The target is the phosphate transport regulator from Pasteurellaceae.

Target sequence: MPIDRTDLLELVTQQDKLANYAKDIAGRMIGRQFKIPTEIQADFMAFVCRSLDATVQAHRVIEEMDELLETGFKGRELNLVNTMITELDKIEDDTDQMQIKLRLMLRQIEDRFNPIDVMSLYKTFEWIGVLADQAQRVGSRIELMLARS

Starting binder: MPNVKSYLSSSSFAFRAKKLFAKALRRYKGSDDPNKEIVPADLMIIRGVIYLILAVIRAVPDEDDEEIEEVAEELEEILEEVEEALEEIEEED

The predicted pose of the binder on its target:
């Protein structure tokens, strides 16, 4: 059963945004070439990995929805997709909390660093958080589409 | 240290990328399937994830440089496969 045309275009728009955010963060980090301060490296890696968990989960939701549409198998697989979206919401919530912690940690050490580098770090945290938020938006869009069908 | 390698398990990630590629070609070439645009967009997400992981590897020094180099090489190989898939799909348009 085909997806409504408007819903399809909106989903692809949300996928494009997610992809672009990931690519843009990478390009900005490479362009700056600065290193993450030792004091926050472990928490920064945990935050990045959790934001990637959200992004990977959004990808998995897209794959499962795509298989549902292709095969017409809706009952048990629909429940699986909805469960995965609920998990994605939790992952995004975790990233919000991790970002708050990182910002507090950076505030304690920021006087040791060049102000431009400090601003770049806060921006990087913001962008990684937006990545997870956008992954959640992909999941929410799919949830809406499946409820209509 | 956070387990970047778990995101990059070459068998799982590479298998998913190759599977998406085969699926994209079947859907994109063989019909006017109105949903076929979902697959290329999802490949772009995978590409973005790979770019981001490579950038993070450079930003966070790791004492296990040999393991990280191996992961980076696997990522670059998968990235090349994803780029080829996206390029081929775009030329079919």
């Amino acid at each position: 059963m085909p997806i409504d045309r408007t819903d399809l275009l909106e989903l692809v728009t949300q996928q494009d945004k997610l992809a672009n955010y990931a690519k843009d963060i990478a390009g900005r980090m490479i362009g700056r070439q600065f290193k993450i301060p030792t004091e926050i490296q472990a928490d920064f890696m945990a935050f990045v990995c959790r934001s990637l968990d959200a992004t990977v989960q959004a990808h998995r939701v897209i794959e499962e929805m795509d298989e549902l549409l292709e095969t017409g198998f809706k009952g048990r697989e629909l429940n699986l997709v909805n469960t995965m979206i609920t998990e994605l919401d939790k992952i995004e919530d975790d990233t919000d909390q991790m970002q708050i912690k990182l910002r507090l940690m950076l505030r304690q050490i920021e006087d040791r660093f060049n102000p431009i580098d400090v601003m770049s770090l806060y921006k990087t945290f913001e962008w990684i958080g937006v990545l997870a938020d956008q992954a959640q938006r992909v999941g929410s869009r799919i949830e809406l589409m499946l409820a209509r069908s | 240290m956070p387990n970047v390698k778990s995101y990059l398990s070459s068998s799982s990630f590479a298998f998913r990328a190759k599977k998406l590629f085969a699926k994209a070609l079947r859907r994109y070439k063989g019909s006017d399937d109105p949903n076929k645009e979902i697959v290329p967009a999802d490949l772009m997400i995978i590409r973005g994830v790979i770019y981001l992981i490579l950038a993070v590897i450079r930003a966070v020094p790791d004492e296990d440089d040999e393991e990280i180099e191996e992961v980076a090489e696997e990522l670059e190989e998968i990235l090349e496969e994803v780029e080829e898939a996206l390029e081929e799909i775009e030329e079919e348009d």

All structures and outcomes here are computed predictions, not experimental measurements.

## Mutant 1

The model says Ser6Phe, Ile38Val and Leu52Phe leave the interface about as strong as before. Leu52, on binder helix 3, rests against target Ile25 and Ala26; phenylalanine keeps Ile25 and reaches target Val48, Leu52, Ile128 and Leu131. Binder Phe6 also gains hydrophobic contacts, but the shorter Val38 loses its grip on target Leu8, Leu11 and Met65. Gains and losses may cancel. The starting design remains the incumbent, the best so far.

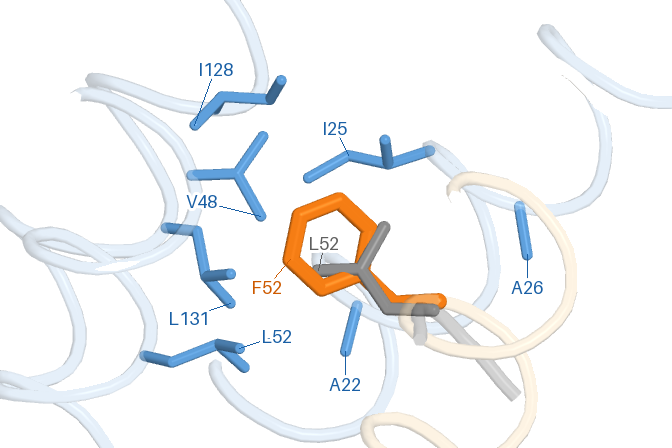
Leu52Phe, with the old side chain gray, the new orange, and target residues including Ile25, Val48 and Ile128 blue. Throughout, dashed lines are the polar contacts of just the one model drawn; the text counts only contacts that most of the models share.

## Mutant 2

When introduced into this binder, Pro2Lys, Lys23Leu, Ile38Val and Ala41Gly are predicted to impair binding. Leucine cannot keep Lys23's salt bridge to target Asp66, while trimming positions 38 and 41 thins the packing around target Leu8, Leu11 and Gln15. Either loss could matter, and the incumbent stays.

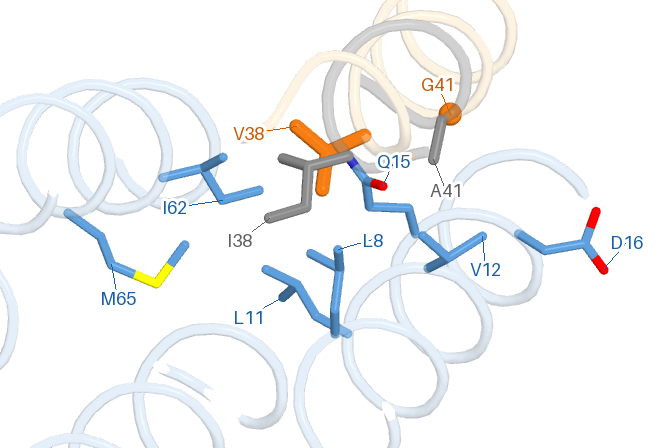
Ile38Val and Ala41Gly near target Leu8, Leu11 and Gln15.

## Mutant 3

The bottom line on Leu20Glu, Glu37Asp, Ala41Val and Arg58Met is far poorer predicted binding. The binder docks differently, losing Leu20's contact with target His59 and Arg58's backbone hydrogen bond with target Lys35. Ala41 lay against target Gln15, where a branched valine may not fit.

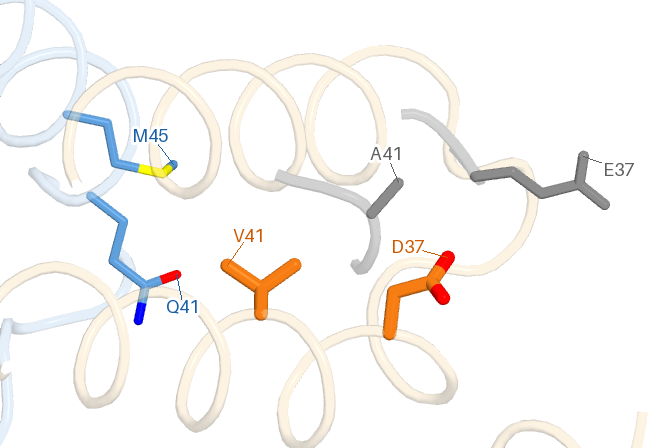
Ala41Val and Glu37Asp with target Gln41 and Met45, the old binder superimposed on the new pose.

## Mutant 4

Modelled with the target, the Arg27Phe, Glu37Leu and Ile38Val mutant seems a weaker binder. Phe27 gives up arginine's salt bridge to target Asp66, Leu37 only grazes target Val12, and Val38 sits loosely. Since mutant 1 tolerated Val38, the lost bridge is a plausible cause.

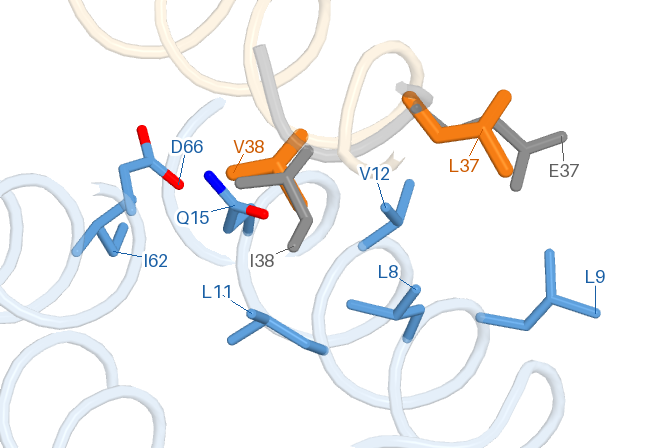
Ile38Val and Glu37Leu near target Leu11, Val12 and Gln15.

## Mutant 5

Adding Arg16Ala, Arg27Tyr and Arg58Lys should weaken binding, according to the model. Lys58 preserves the backbone bond with target Lys35, but binder helix 2 loses its arginine bridges to target Glu63 and Asp66. The pose shifts, suggesting that these charge pairs help position the binder.

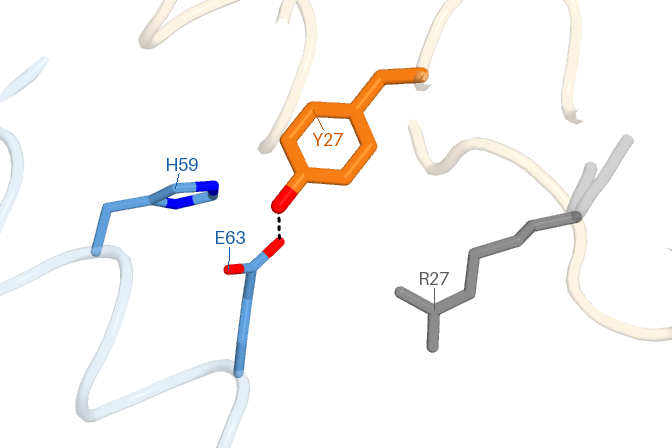
Arg27Tyr near target His59 and Glu63, the old binder superimposed on the new pose.

## Mutant 6

The model says Ser6Phe, Asn35Met, Met44Lys and Val49Leu strengthen the interface. In a binder loop, Asn35 hydrogen-bonded to the backbone of target Ile3; the longer, nonpolar methionine instead lies against target Asp66 and Leu69. Binder Leu49 keeps contact with target Thr55, while Phe6 and Lys44 engage little. Met35 may contribute, but its effect is not isolated. All four substitutions enter the new incumbent.

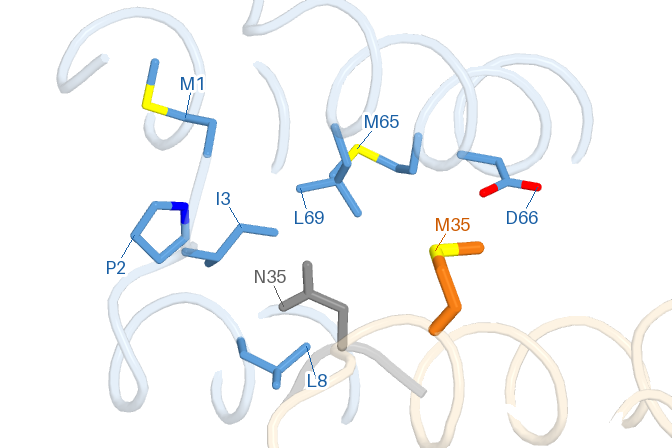
Asn35Met among target Ile3, Met65, Asp66 and Leu69.

## Mutant 7

Introduced together, Ala41Tyr, Asp42Thr, Ile46His and Ala59Tyr are predicted to impair binding severely. No reliable complex emerges, so only the old contacts offer clues. Binder Asp42 hydrogen-bonded to target His59, which Ile46 also touched. The alanines sat by target Gln15 and Ile36, perhaps too closely to admit tyrosine rings.

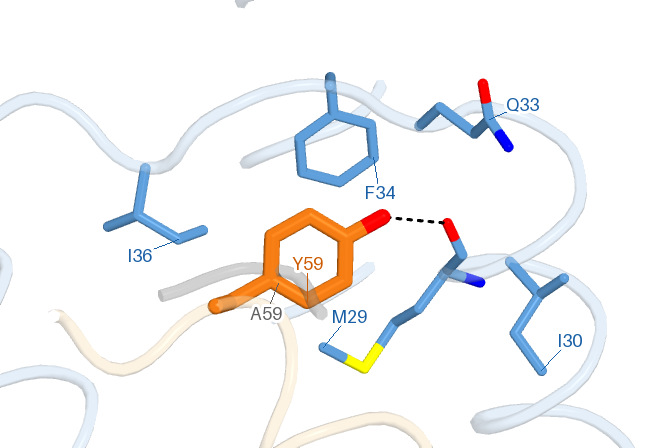
Ala59Tyr with target Met29, Phe34 and Ile36.

## Mutant 8

For Leu20Ala, Glu37Arg, Ile45Val and Ala59Val, the bottom line is essentially unchanged predicted binding. Val45 retains isoleucine's contacts with target Gln15, Leu18 and Ala19. Ala20 lets go of target His59, and Arg37 turns a salt bridge with target Arg5 into a like-charge pairing. New contacts, including binder Arg27's bridge to target Glu70, may compensate. Mutant 6 remains the incumbent.

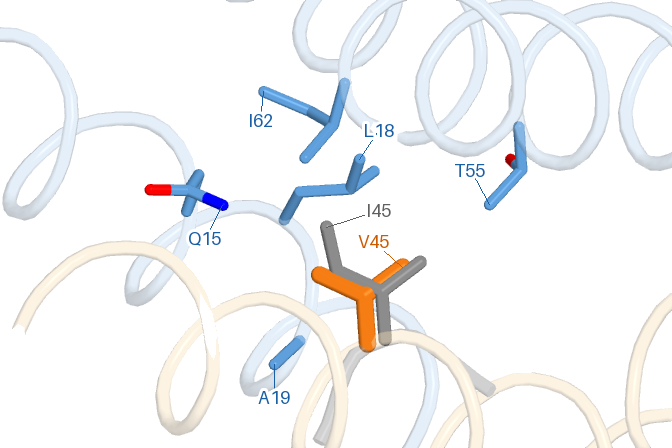
Ile45Val beside target Gln15, Leu18 and Ala19.

## Mutant 9

The modelled Gly48Trp, Leu52Arg and Arg58Asp mutant appears a far weaker binder, and its placement is uncertain. Binder Gly48 faced target Ala19, Ala22 and Lys23, probably leaving little room for tryptophan. Arg52 would bring a charge to nonpolar target Ile25 and Ala26, and burying an unpaired charge is costly.

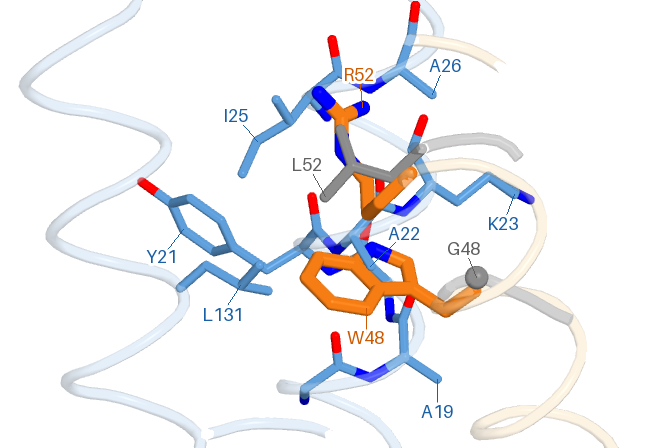
Leu52Arg and Gly48Trp near target Ala22, Ile25 and Ala26, the mutant superimposed on the earlier pose.

## Mutant 10

Adding Val4Thr, Val56Tyr, Arg58Lys and Val60Trp is expected to make binding much weaker. Binder Val56 and Val60 fitted a largely hydrophobic patch around target Met29, Phe44, Met45 and Val48. Each aromatic replacement touches less of it, and binder Thr4 and Tyr7 lose contact nearby. The added bulk may push helix 1 away.

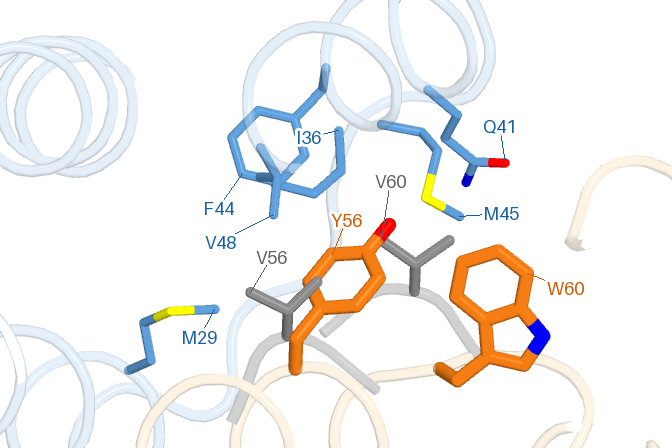
Val56Tyr and Val60Trp near target Met29, Phe44 and Met45.

## Mutant 11

The model says Met1Glu, Leu20Glu and Ala55Leu greatly weaken the interface. Leu55 adds target Met29 to alanine's contacts, but Glu20 puts a negative charge near target Glu63, and binder Arg16 and Lys23 lose their salt bridges. Since mutant 8 tolerated Ala20, repulsion is a likelier problem than the missing leucine, though crowding by Leu55 is also possible.

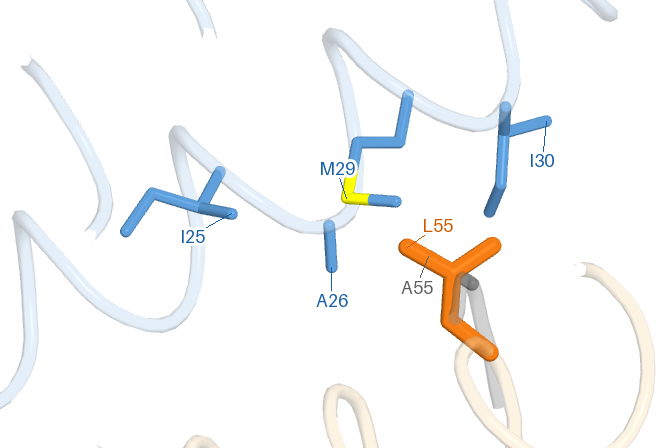
Ala55Leu beside target Ala26, Met29 and Ile30.

## Mutant 12

When introduced into the incumbent, Gly30Arg, Leu52Phe and Ile53Tyr improve predicted binding. Arg30 gives a previously unengaged loop position a salt bridge to target Asp66. Phe52 again extends to hydrophobic target Val48, Ile128 and Leu131, while Tyr53 keeps contact with target Leu52. Phe52 brought no net gain in mutant 1, so either its benefit was masked there or its companions matter here. All three are carried forward.

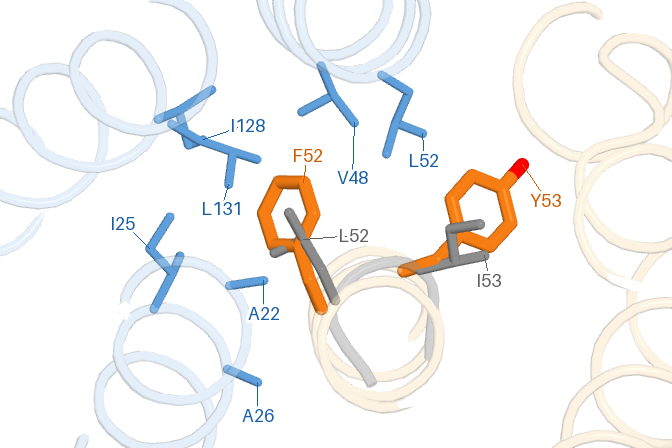
Leu52Phe and Ile53Tyr among target Ile25, Leu52, Ile128 and Leu131.

## Mutant 13

The computed bottom line on Tyr7Trp, Arg27Lys and Ala59Val is poorer binding. Lys27 keeps the bridge to target Asp66, and Val59 the backbone bond to target Ile36. Trp7, however, loses tyrosine's packing against target Met45, Ala46 and Cys49, making it the likeliest cause. Mutant 12 remains the incumbent.

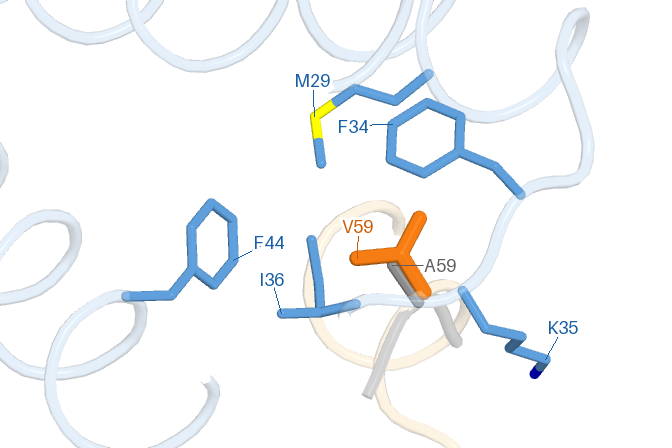
Ala59Val near target Met29, Ile36 and Phe44.

## Mutant 14

Modelled in the complex, the Met1His, Val4Leu, Gly48Asp and Ala59Leu mutant looks a much weaker binder. Asp48 presses a charged group against target Ala19 and Lys23, which glycine merely skimmed. Leu59 gains packing but forfeits the backbone bond to target Ile36, and binder Leu4 and Tyr7 disengage. Larger side chains may add local contacts while unseating the binder elsewhere.

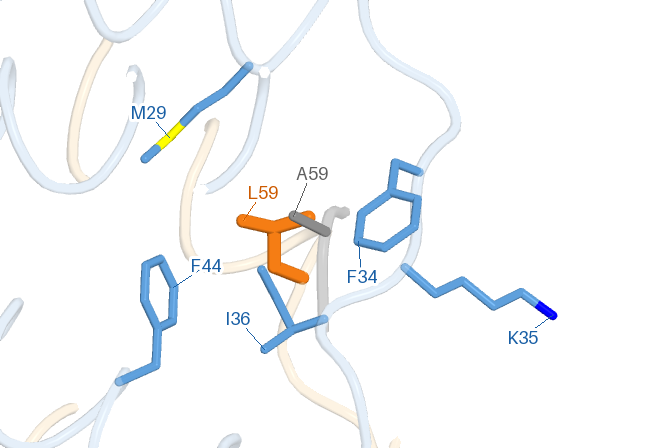
Ala59Leu near target Met29, Ile36 and Phe44.

## Mutant 15

Adding Met1Leu, Pro34Arg, Glu37Asp and Val56Phe should, by prediction, make binding far weaker. Asp37 retains the bridge to target Arg5. Phe56 trades target Met45 for Phe44, and binder Tyr7 loses target Met45 and Ala46. The resemblance to mutant 10 suggests that a ring at position 56 disturbs helix 1.

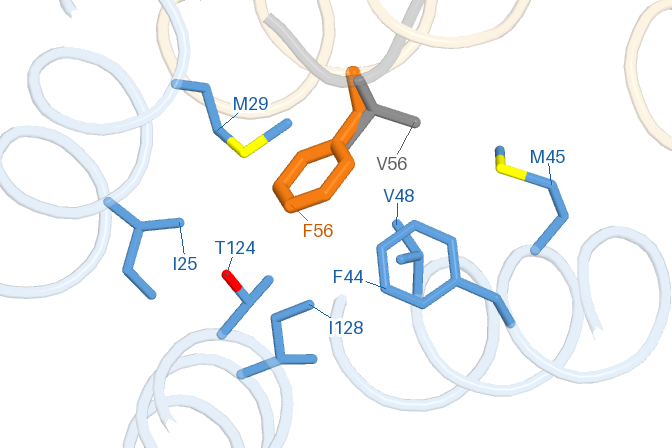
Val56Phe among target Met29, Phe44, Met45 and Val48.

## Mutant 16

The model says Phe13Met, Arg27Leu, Ala41Glu and Lys44Glu weaken the interface drastically. It finds no dependable pose, so explanations are tentative. Leucine cannot replace Arg27's bridge to target Asp66, and the new glutamates would lie near target Gln15 and Asp16, risking crowding and repulsion.

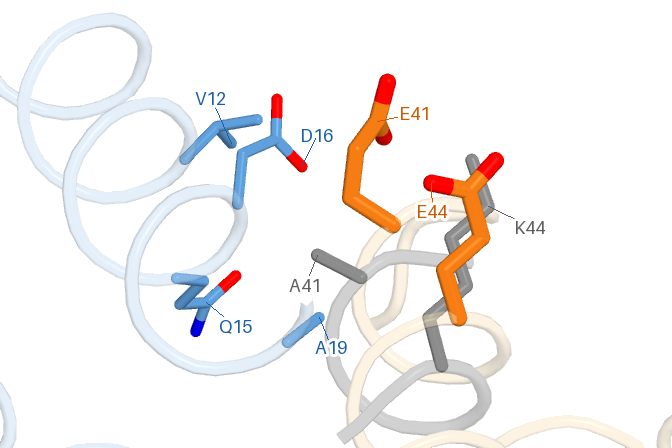
Ala41Glu and Lys44Glu with target Gln15, Asp16 and Ala19.

## What the target wants

The best design is mutant 12, predicted to bind far better than the start. It carries Ser6Phe, Gly30Arg, Asn35Met, Met44Lys, Val49Leu, Leu52Phe and Ile53Tyr.

Final binder: MPNVKFYLSSSSFAFRAKKLFAKALRRYKRSDDPMKEIVPADLKIIRGLIYFYLAVIRAVPDEDDEEIEEVAEELEEILEEVEEALEEIEEED

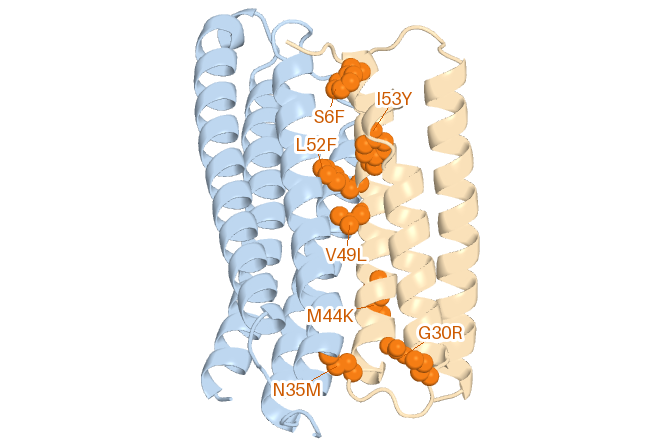
The final complex, with the target pale blue, the binder pale orange and side chains that differ from the start as orange spheres.

The predictions favor a hydrophobic face on binder helix 3: aliphatic residues at 45 and 49, phenylalanine at 52 reaching target Ile128 and Leu131, and compact valines at 56 and, just past the helix, 60. Binder Tyr7 and Met35 extend the packing to target Met45 and Leu69, respectively.

They also favor positive side chains at binder positions 16, 23, 27 and 30, facing target Asp53, Glu63 and Asp66. The preferred designs keep binder Asp42's hydrogen bond to target His59, and backbone bonds from binder positions 58 and 59 to target Lys35 and Ile36.

They favor small residues at binder positions 41, 48, 55 and 59, and disfavor rings at 56, charge at 52, and acidic residues at 20, 41 or 48. Because every mutant combines substitutions, each of these preferences remains an inference.